# Mutating a minibinder against an anti-sigma factor antagonist

The target was an anti-sigma factor antagonist from Acidobacteriota, or possibly one domain of it. The site was a largely helical surface with an adjoining loop, and the binder had 72 residues. All structures were models, and every effect on binding was predicted from them, not measured.

Target sequence: MRSDWAWGGVMGLDISIREAGHVRILDLQGRLIIGAEADRLQTELRRLIENGYRQIVVNLSCVEQIDSTGISTLVRNSTGLVRAGGSLKLVCPAGRVRDALEVTRLVSAIPTFNDEPQALASLRPAGPLSFS

Starting binder: PSKKDFDEFYSNVLKAFKKHGLPSEFIEAFRKAGSLGNSPYLMELLAADAEYEEIFLDVLDKEFDKFLEKNR

Structure prediction before any mutation:
């Protein structure tokens, strides 16, 4: 079995976490599929939610593949955040993963944006006091 | 994937939603989701009832896997 980076192979899923005020942004790279990949995302989301973060953006722009388990992970955490008074938003530009989200109607169920600025703007109240 | 493949997927999904007891309000929200833009309404319905969430995910898991296998 040969899967190391020396062969130019795709690593499973890498997750980097950034901050934008009270918002936590997860930058995913690789594949969001059944196995260690989906488990890694679930672990990071659980950790953030347990630590009290309620405004979460999952950036799928560098995700090359998604399956039904990846979709399930996104939906369950989105419903969980809604129940807790928070929200989960997606950044997903056009591509194969966006097509999968459109086929399953998830781009409407989970608010999905082409870029991060639009996703972040959706998490702030409209009006003159939205800058803080 | 062709328009026929998408139409078959949606027909199967909607049929399964009805078979497993999702209410017409939910099925209509799902049908309209493609034309509503970024609306949280469908997610609010899923979050309101864990049984709806489980049925939704079980149906999508089966039908999306079939769709992926047919169109890989």
């Amino acid at each position: 079995m040969r899967s190391d980076w020396a062969w130019g192979g795709v690593m499973g899923l890498d997750i980097s976490i950034r901050e934008a005020g009270h918002v936590r942004i997860l930058d995913l790279q690789g594949r969001l599929i059944i196995g260690a990949e989906a488990d890694r995302l679930q672990t990071e989301l659980r950790r953030l939610i347990e630590n009290g973060y309620r405004q979460i953006v999952v950036n799928l722009s560098c995700v090359e593949q998604i399956d039904s388990t990846g979709i399930s992970t996104l939906v369950r955490n989105s419903t969980g955040l809604v129940r807790a008074g928070g929200s989960l938003k997606l950044v997903c530009p056009a591509g194969r993963v966006r097509d999968a989200l459109e086929v399953t109607r998830l781009v409407s169920a989970i608010p999905t944006f082409n870029d991060e600025p639009q996703a972040l703007a959706s998490l702030r109240p409209a009006g003159p006091l939205s800058f803080s | 994937p062709s328009k026929k493949d998408f139409d078959e997927f949606y027909s199967n999904v909607l049929k399964a939603f009805k078979k497993h007891g999702l209410p017409s309000e939910f099925i209509e929200a799902f049908r309209k989701a493609g034309s509503l833009g970024n609306s949280p309404y469908l997610m609010e319905l899923l979050a309101a009832d864990a049984e709806y969430e489980e049925i939704f995910l079980d149906v999508l898991d089966k039908e999306f896997d079939k769709f992926l296998e047919k169109n890989r």

The target's helices presented S68, I71, V75, R76, T79, R83, V103 and T104, while its loop ran on from R105. Each trial mutated the running best, initially the starting binder.

## S to K at position 39, L to I at position 42

The binder's loop residue S39 grazed target S108 and A109, and L42 in helix 3 rested against A109. Predicted binding dropped with the two mutations, and neither was kept.

K39 only brushed S108, while I42 still met A109. Binder M43 lost target T79, and binder F64 lost target V103, so the cost may have come from looser packing elsewhere.

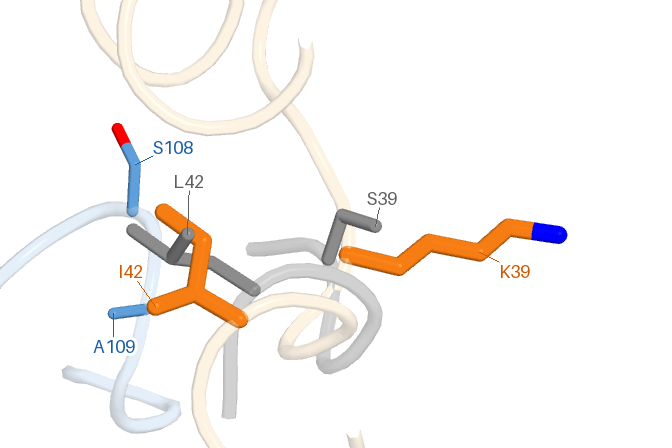
S to K at position 39 and L to I at position 42 beside target S108 and A109, with old side chains gray, new ones orange and target residues blue. The close-ups each come from a single predicted structure, whose polar contacts are dashed; the description keeps to bonds found in a majority of the models.

## F to D at position 30, G to W at position 34

F30 in binder helix 2 lay against target R105, and loop residue G34 skimmed R105 and S108. With these mutations, the modelled affinity fell, and both were discarded.

W34 hydrogen-bonded to the target's T104 backbone, but D30 made no lasting contact, despite having the opposite charge to R105. Binder F6 and F9 also left target V103. The new bond apparently did not repay the lost aromatic packing.

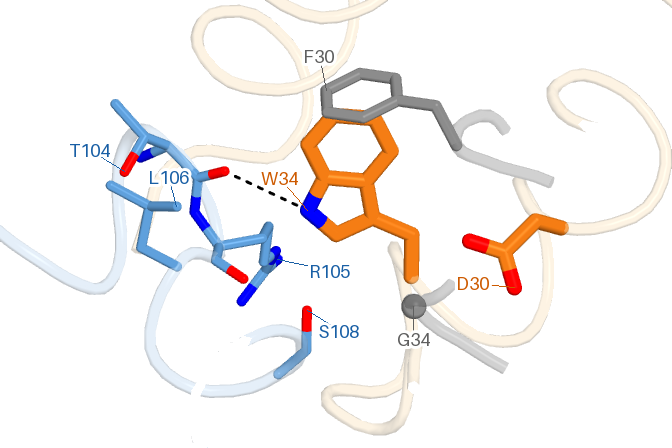
F to D at position 30 and G to W at position 34 near target T104, R105 and S108, with the old binder laid onto the new pose.

## K to N at position 32, F to Y at position 64

K32 in binder helix 2 had no stable contact, whereas F64 in helix 4 touched target D67, S68, I71, A100, V103 and T104. The pair was predicted to enhance affinity and entered the running best.

N32 grazed target R105, and Y64 held on to I71, A100, V103 and T104. Tyrosine's ring and hydroxyl may suit a greasy patch with a polar rim, but no hydrogen bond from it appeared, and neither mutation could be credited alone.

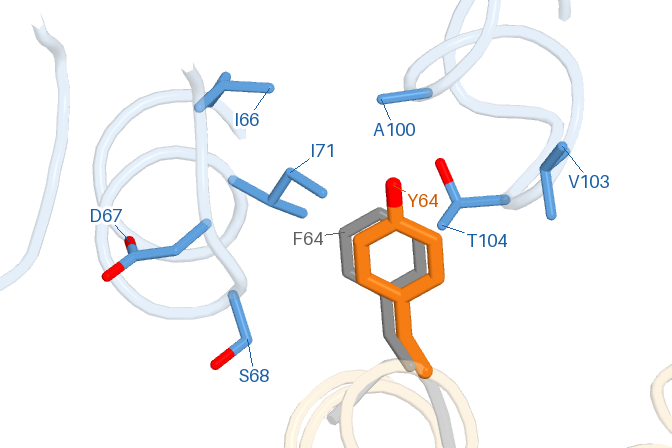
F to Y at position 64 among target residues including I71, A100, V103 and T104.

## F to Q at position 67

F67 in binder helix 4 leaned on target V103. With glutamine there, the complex was expected to form far less readily, so F67 stayed.

Q67 found no steady partner, and binder Y10 lost both its packing and its backbone hydrogen bond with V103. A polar amide probably made a poor cover for this valine and unsettled the surrounding aromatic cluster.

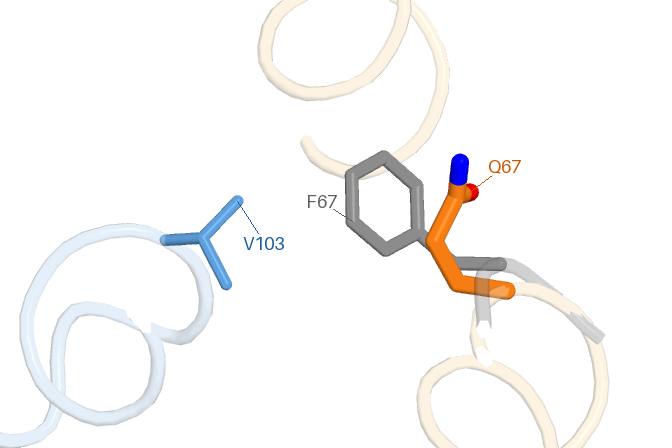
F to Q at position 67 beside target V103.

## D to A at position 61

D61 in binder helix 4 sat against target S68 and hydrogen-bonded to it. The alanine mutant was predicted to bind more strongly than the running best and replaced it.

A61 hardly reached S68, while binder L60 gained contact with target T104. The hydrogen bond may not have covered the cost of stripping water from a carboxylate, and alanine also favors helices more than aspartate does.

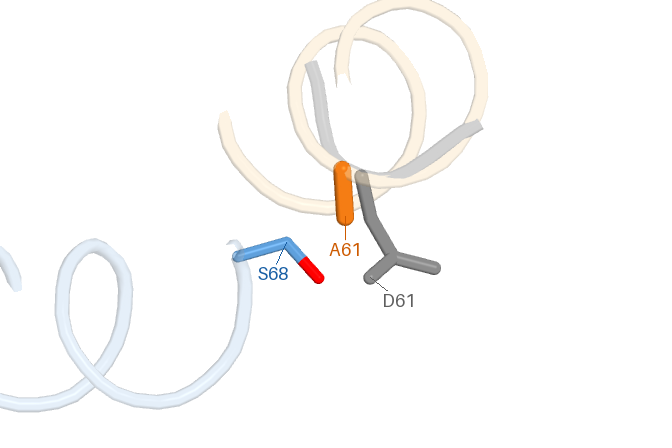
D to A at position 61 beside target S68.

## L to N at position 36, G to R at position 37

Neither L36 nor G37, both in a binder loop, touched the target consistently. The computed outcome was flat for binding, and the pair was not adopted.

N36 gained a hydrogen bond to target S108 involving backbone, and R37 engaged nothing steadily. An exposed bond may have added little because water could supply the same interaction.

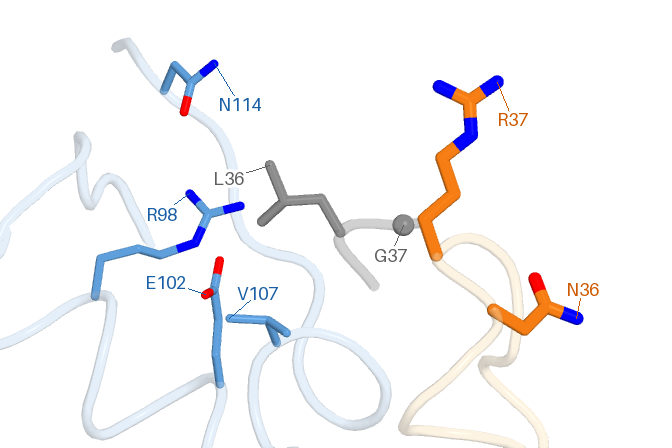
L to N at position 36 and G to R at position 37, with target R98, E102, V107 and N114.

## A to P at position 33

The binder's loop residue A33 lightly touched target R105 and S108. Predicted binding stayed level with proline, and alanine was retained.

P33 settled against S108. The loop seemed to tolerate the rigid ring without profiting from the closer contact.

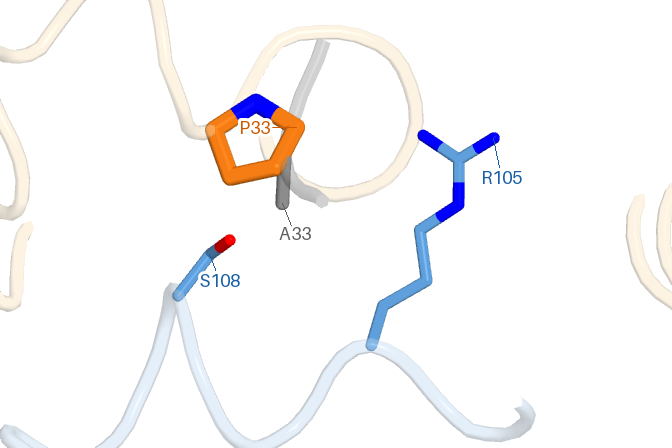
A to P at position 33 near target R105 and S108, with the old binder laid onto the new pose.

## Y to W at position 10, L to M at position 60

Y10 in binder helix 1 contacted target V103 and R105 and hydrogen-bonded to the V103 backbone. L60 in helix 4 met target T104. The modelled affinity fell with these mutations, which were set aside.

M60 preserved the T104 contact, but W10 kept only R105. Losing the hold on V103 was a plausible cause, though methionine's part could not be separated.

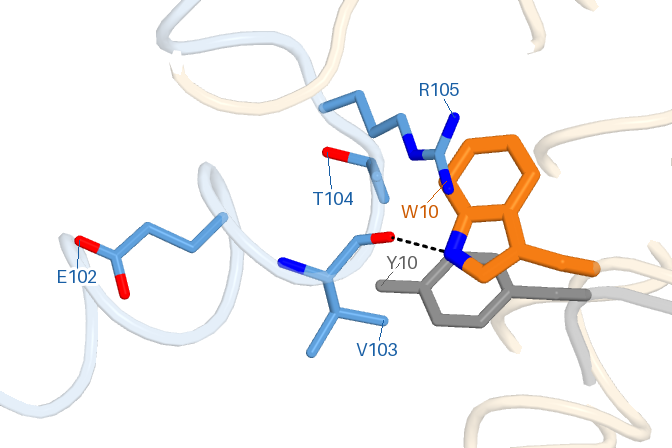
Y to W at position 10 beside target E102, V103, T104 and R105.

## A to P at position 47, E to V at position 53, D to S at position 65

A47 in binder helix 3 nestled against target T79 and V82 and made a backbone hydrogen bond with R83. In helix 4, E53 hydrogen-bonded to target T79 and formed a salt bridge with R83, while D65 hydrogen-bonded to S68. The trio was predicted to reduce affinity sharply and was rejected.

S65 kept its bond, V53 retained only packing with T79, and P47 merely grazed R83. Proline may have distorted helix 3, where binder M43 also lost target I110, but no mutation was isolated.

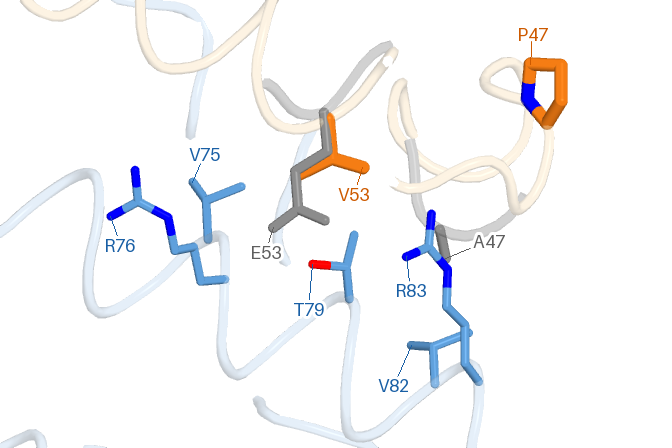
A to P at position 47 and E to V at position 53 near target T79, V82 and R83.

## H to N at position 20

H20 in binder helix 1 had no persistent target contact. With asparagine, the complex was expected to form more readily, and N20 was carried forward.

N20 did not engage the target either, although binder F30 gained contact with target T104. The contacts did not explain the gain, which may have been indirect.

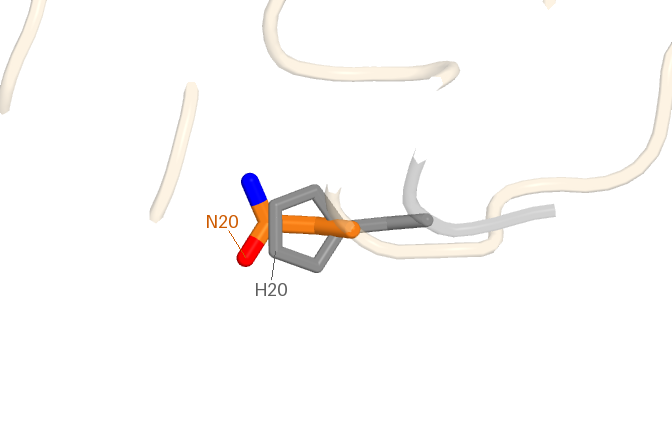
H to N at position 20, with no target residue close enough to be drawn.

## Y to R at position 10, F to W at position 30, M to I at position 43

In the running best, binder Y10 lay along target R105, and F30 met T104 and R105. M43 in helix 3 touched target V75, S78, A109 and I110. This mutant was predicted to bind more weakly and was dropped.

R10 put a positive charge beside R105, W30 lost T104, and I43 traded V75 and I110 for T79. Repulsion or reduced packing could have contributed, but the trial could not assign the loss.

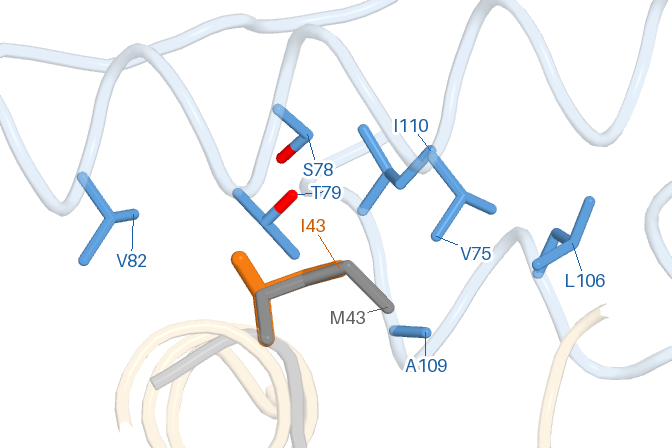
M to I at position 43 among target residues including V75, S78, T79, A109 and I110.

## F to Y at position 6

F6 in binder helix 1 rested on target V103. The computed outcome for tyrosine was negative for binding, so F6 remained.

Y6 still met V103, and binder Y10 regained its hold there, but binder F9 and F30 lost target T104 and M43 lost target V75. The added hydroxyl may have fitted poorly in the nonpolar cluster and shifted its neighbors.

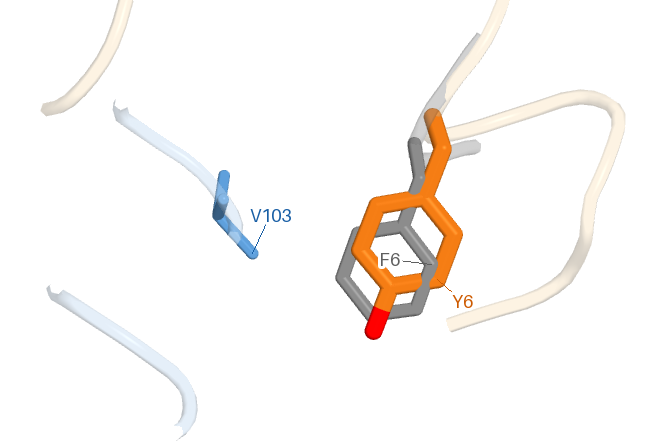
F to Y at position 6 beside target V103.

## Y to F at position 10, A to G at position 47, A to K at position 61

Binder Y10 contacted target R105, A47 sat against T79 and V82, and A61 skimmed S68 and S72. Predicted binding dropped steeply, and none of the three mutations was kept.

F10 stayed on R105, and K61 hydrogen-bonded to S68. G47 kept the backbone bond with R83 but lost T79 and V82. The proline mutant had lost the same packing, suggesting that alanine's methyl group and helix preference mattered, though both trials included other mutations.

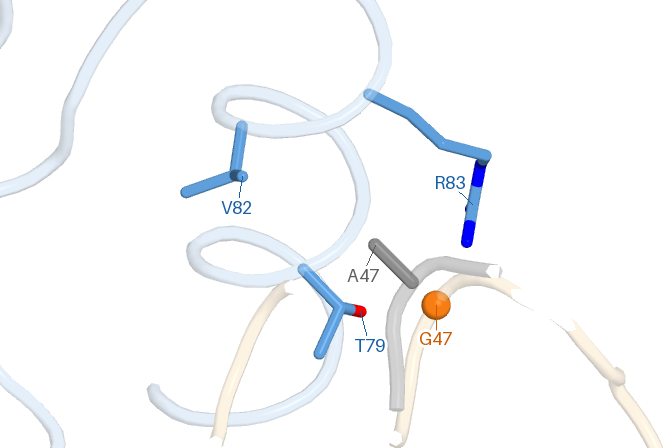
A to G at position 47 near target T79, V82 and R83.

## Y to R at position 10, E to D at position 54

Binder Y10 lay beside target R105, and E54 in helix 4 formed a salt bridge with target R76. The modelled affinity stayed about where it was, and the running best was unchanged.

D54 preserved the bridge. R10 again sat near R105, but this time it also touched target V103 and hydrogen-bonded to the E102 and V103 backbones. Those contacts may have offset the repulsion.

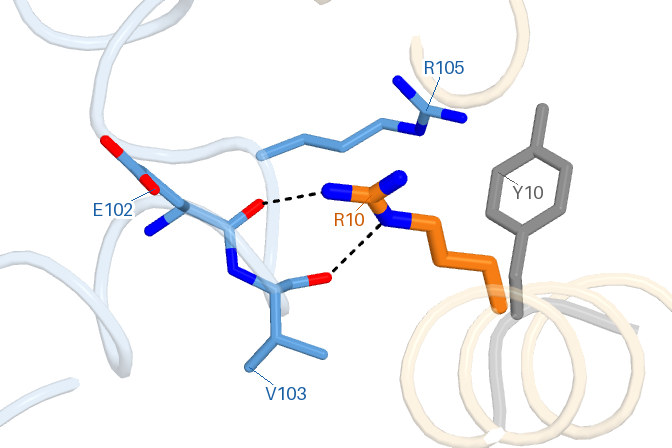
Y to R at position 10 beside target E102, V103 and R105.

## E to K at position 53

Binder E53 had a hydrogen bond to target T79 and a salt bridge with R83. The charge reversal was predicted to be affinity-neutral and was not adopted.

K53 lost both interactions but still leaned on T79, as valine had. The salt bridge therefore seemed dispensable, making its loss an unlikely sole cause of the earlier triple mutant's large decline.

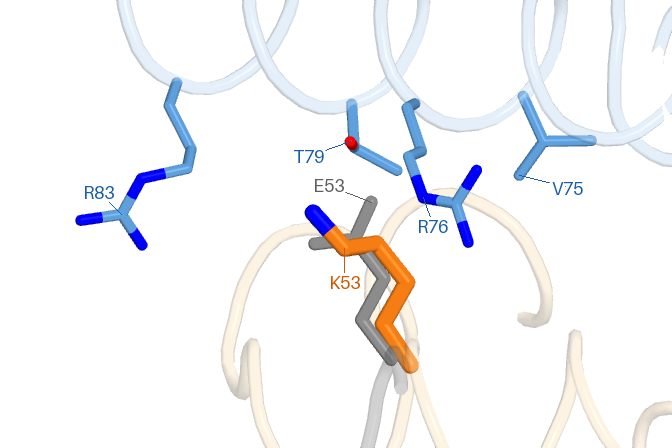
E to K at position 53 near target R76, T79 and R83.

## F to W at position 30, M to I at position 43, A to M at position 61

Binder F30 touched target T104 and R105, M43 met V75, S78, A109 and I110, and A61 only brushed S68 and S72. With these mutations, the complex was expected to form more readily, and all three joined the running best.

W30 kept both contacts and hydrogen-bonded to the T104 backbone. I43 exchanged V75 for T79, and M61 reached S68 and I71. Binder F56 and L60 also closed on target L106. Fuller nonpolar packing was the likely benefit. W30 and I43 had fared worse alongside R10 and A61, so the combination mattered, and no single mutation earned the credit.

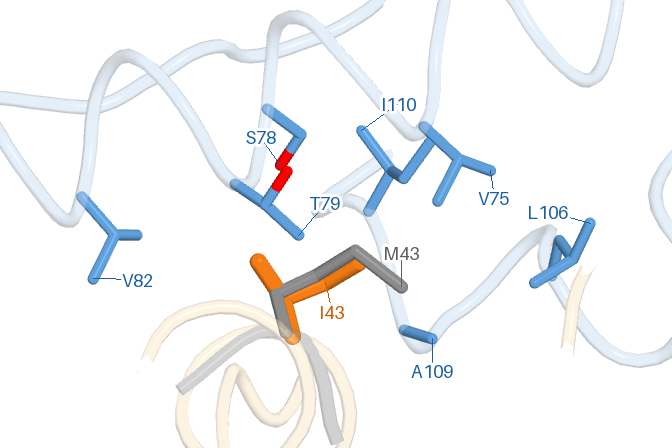
M to I at position 43 with target residues including S78, T79, L106, A109 and I110.

## F to L at position 67

Binder F67 still rested against target V103. The leucine mutant was predicted to bind about as strongly as the running best, and F67 was retained.

L67 made only faint contact with V103. Given the large loss with glutamine, nonpolar character seemed more important here than the ring itself.

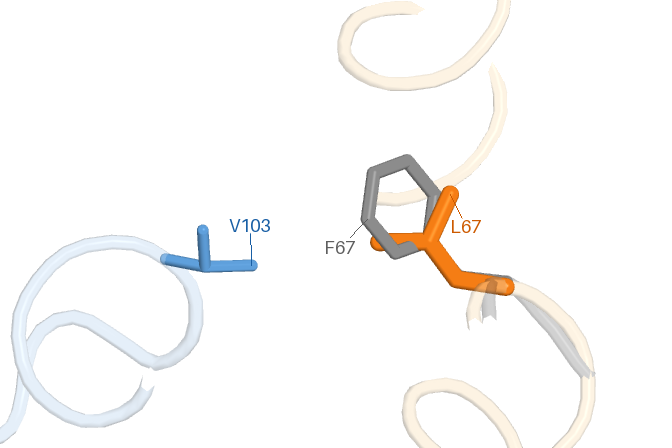
F to L at position 67 beside target V103.

## The resulting design

The best design differed from the start by H to N at position 20, F to W at position 30, K to N at position 32, M to I at position 43, D to M at position 61 and F to Y at position 64. It was predicted to bind far better than the start, with a confidently modelled interface.

Best binder: PSKKDFDEFYSNVLKAFKKNGLPSEFIEAWRNAGSLGNSPYLIELLAADAEYEEIFLDVLMKEYDKFLEKNR

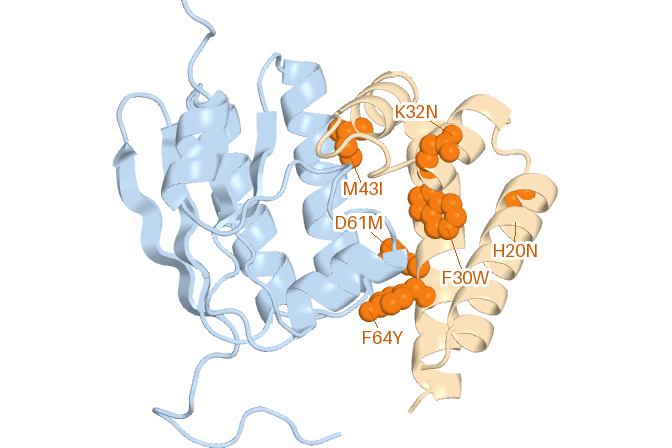
The whole final complex, with the target pale blue, the binder pale orange and side chains that differ from the start as orange spheres.

## What the predictions favored

The predictions favored a hydrophobic cluster around target V103, supplied by binder F6, F9, Y10, Y64 and F67. Position 6 preferred phenylalanine to tyrosine, position 67 needed a nonpolar side chain, and no mutant replacing Y10 improved on the running best. An aromatic residue at binder position 30 suited target T104 and R105.

Along the target's helices, the best models placed I43 against S78 and T79, the small A47 against T79 and V82, and the uncharged M61 against S68 and I71. Binder F56 and L60 covered target L106. The salt bridge to target R83 appeared optional, while the one to R76 was never removed by mutation.

The predictions argued against glutamine at binder position 67, tyrosine at 6 and aspartate at 61. Less certainly, because they came with other mutations, proline or glycine at 47 and aspartate at 30 were also choices to avoid.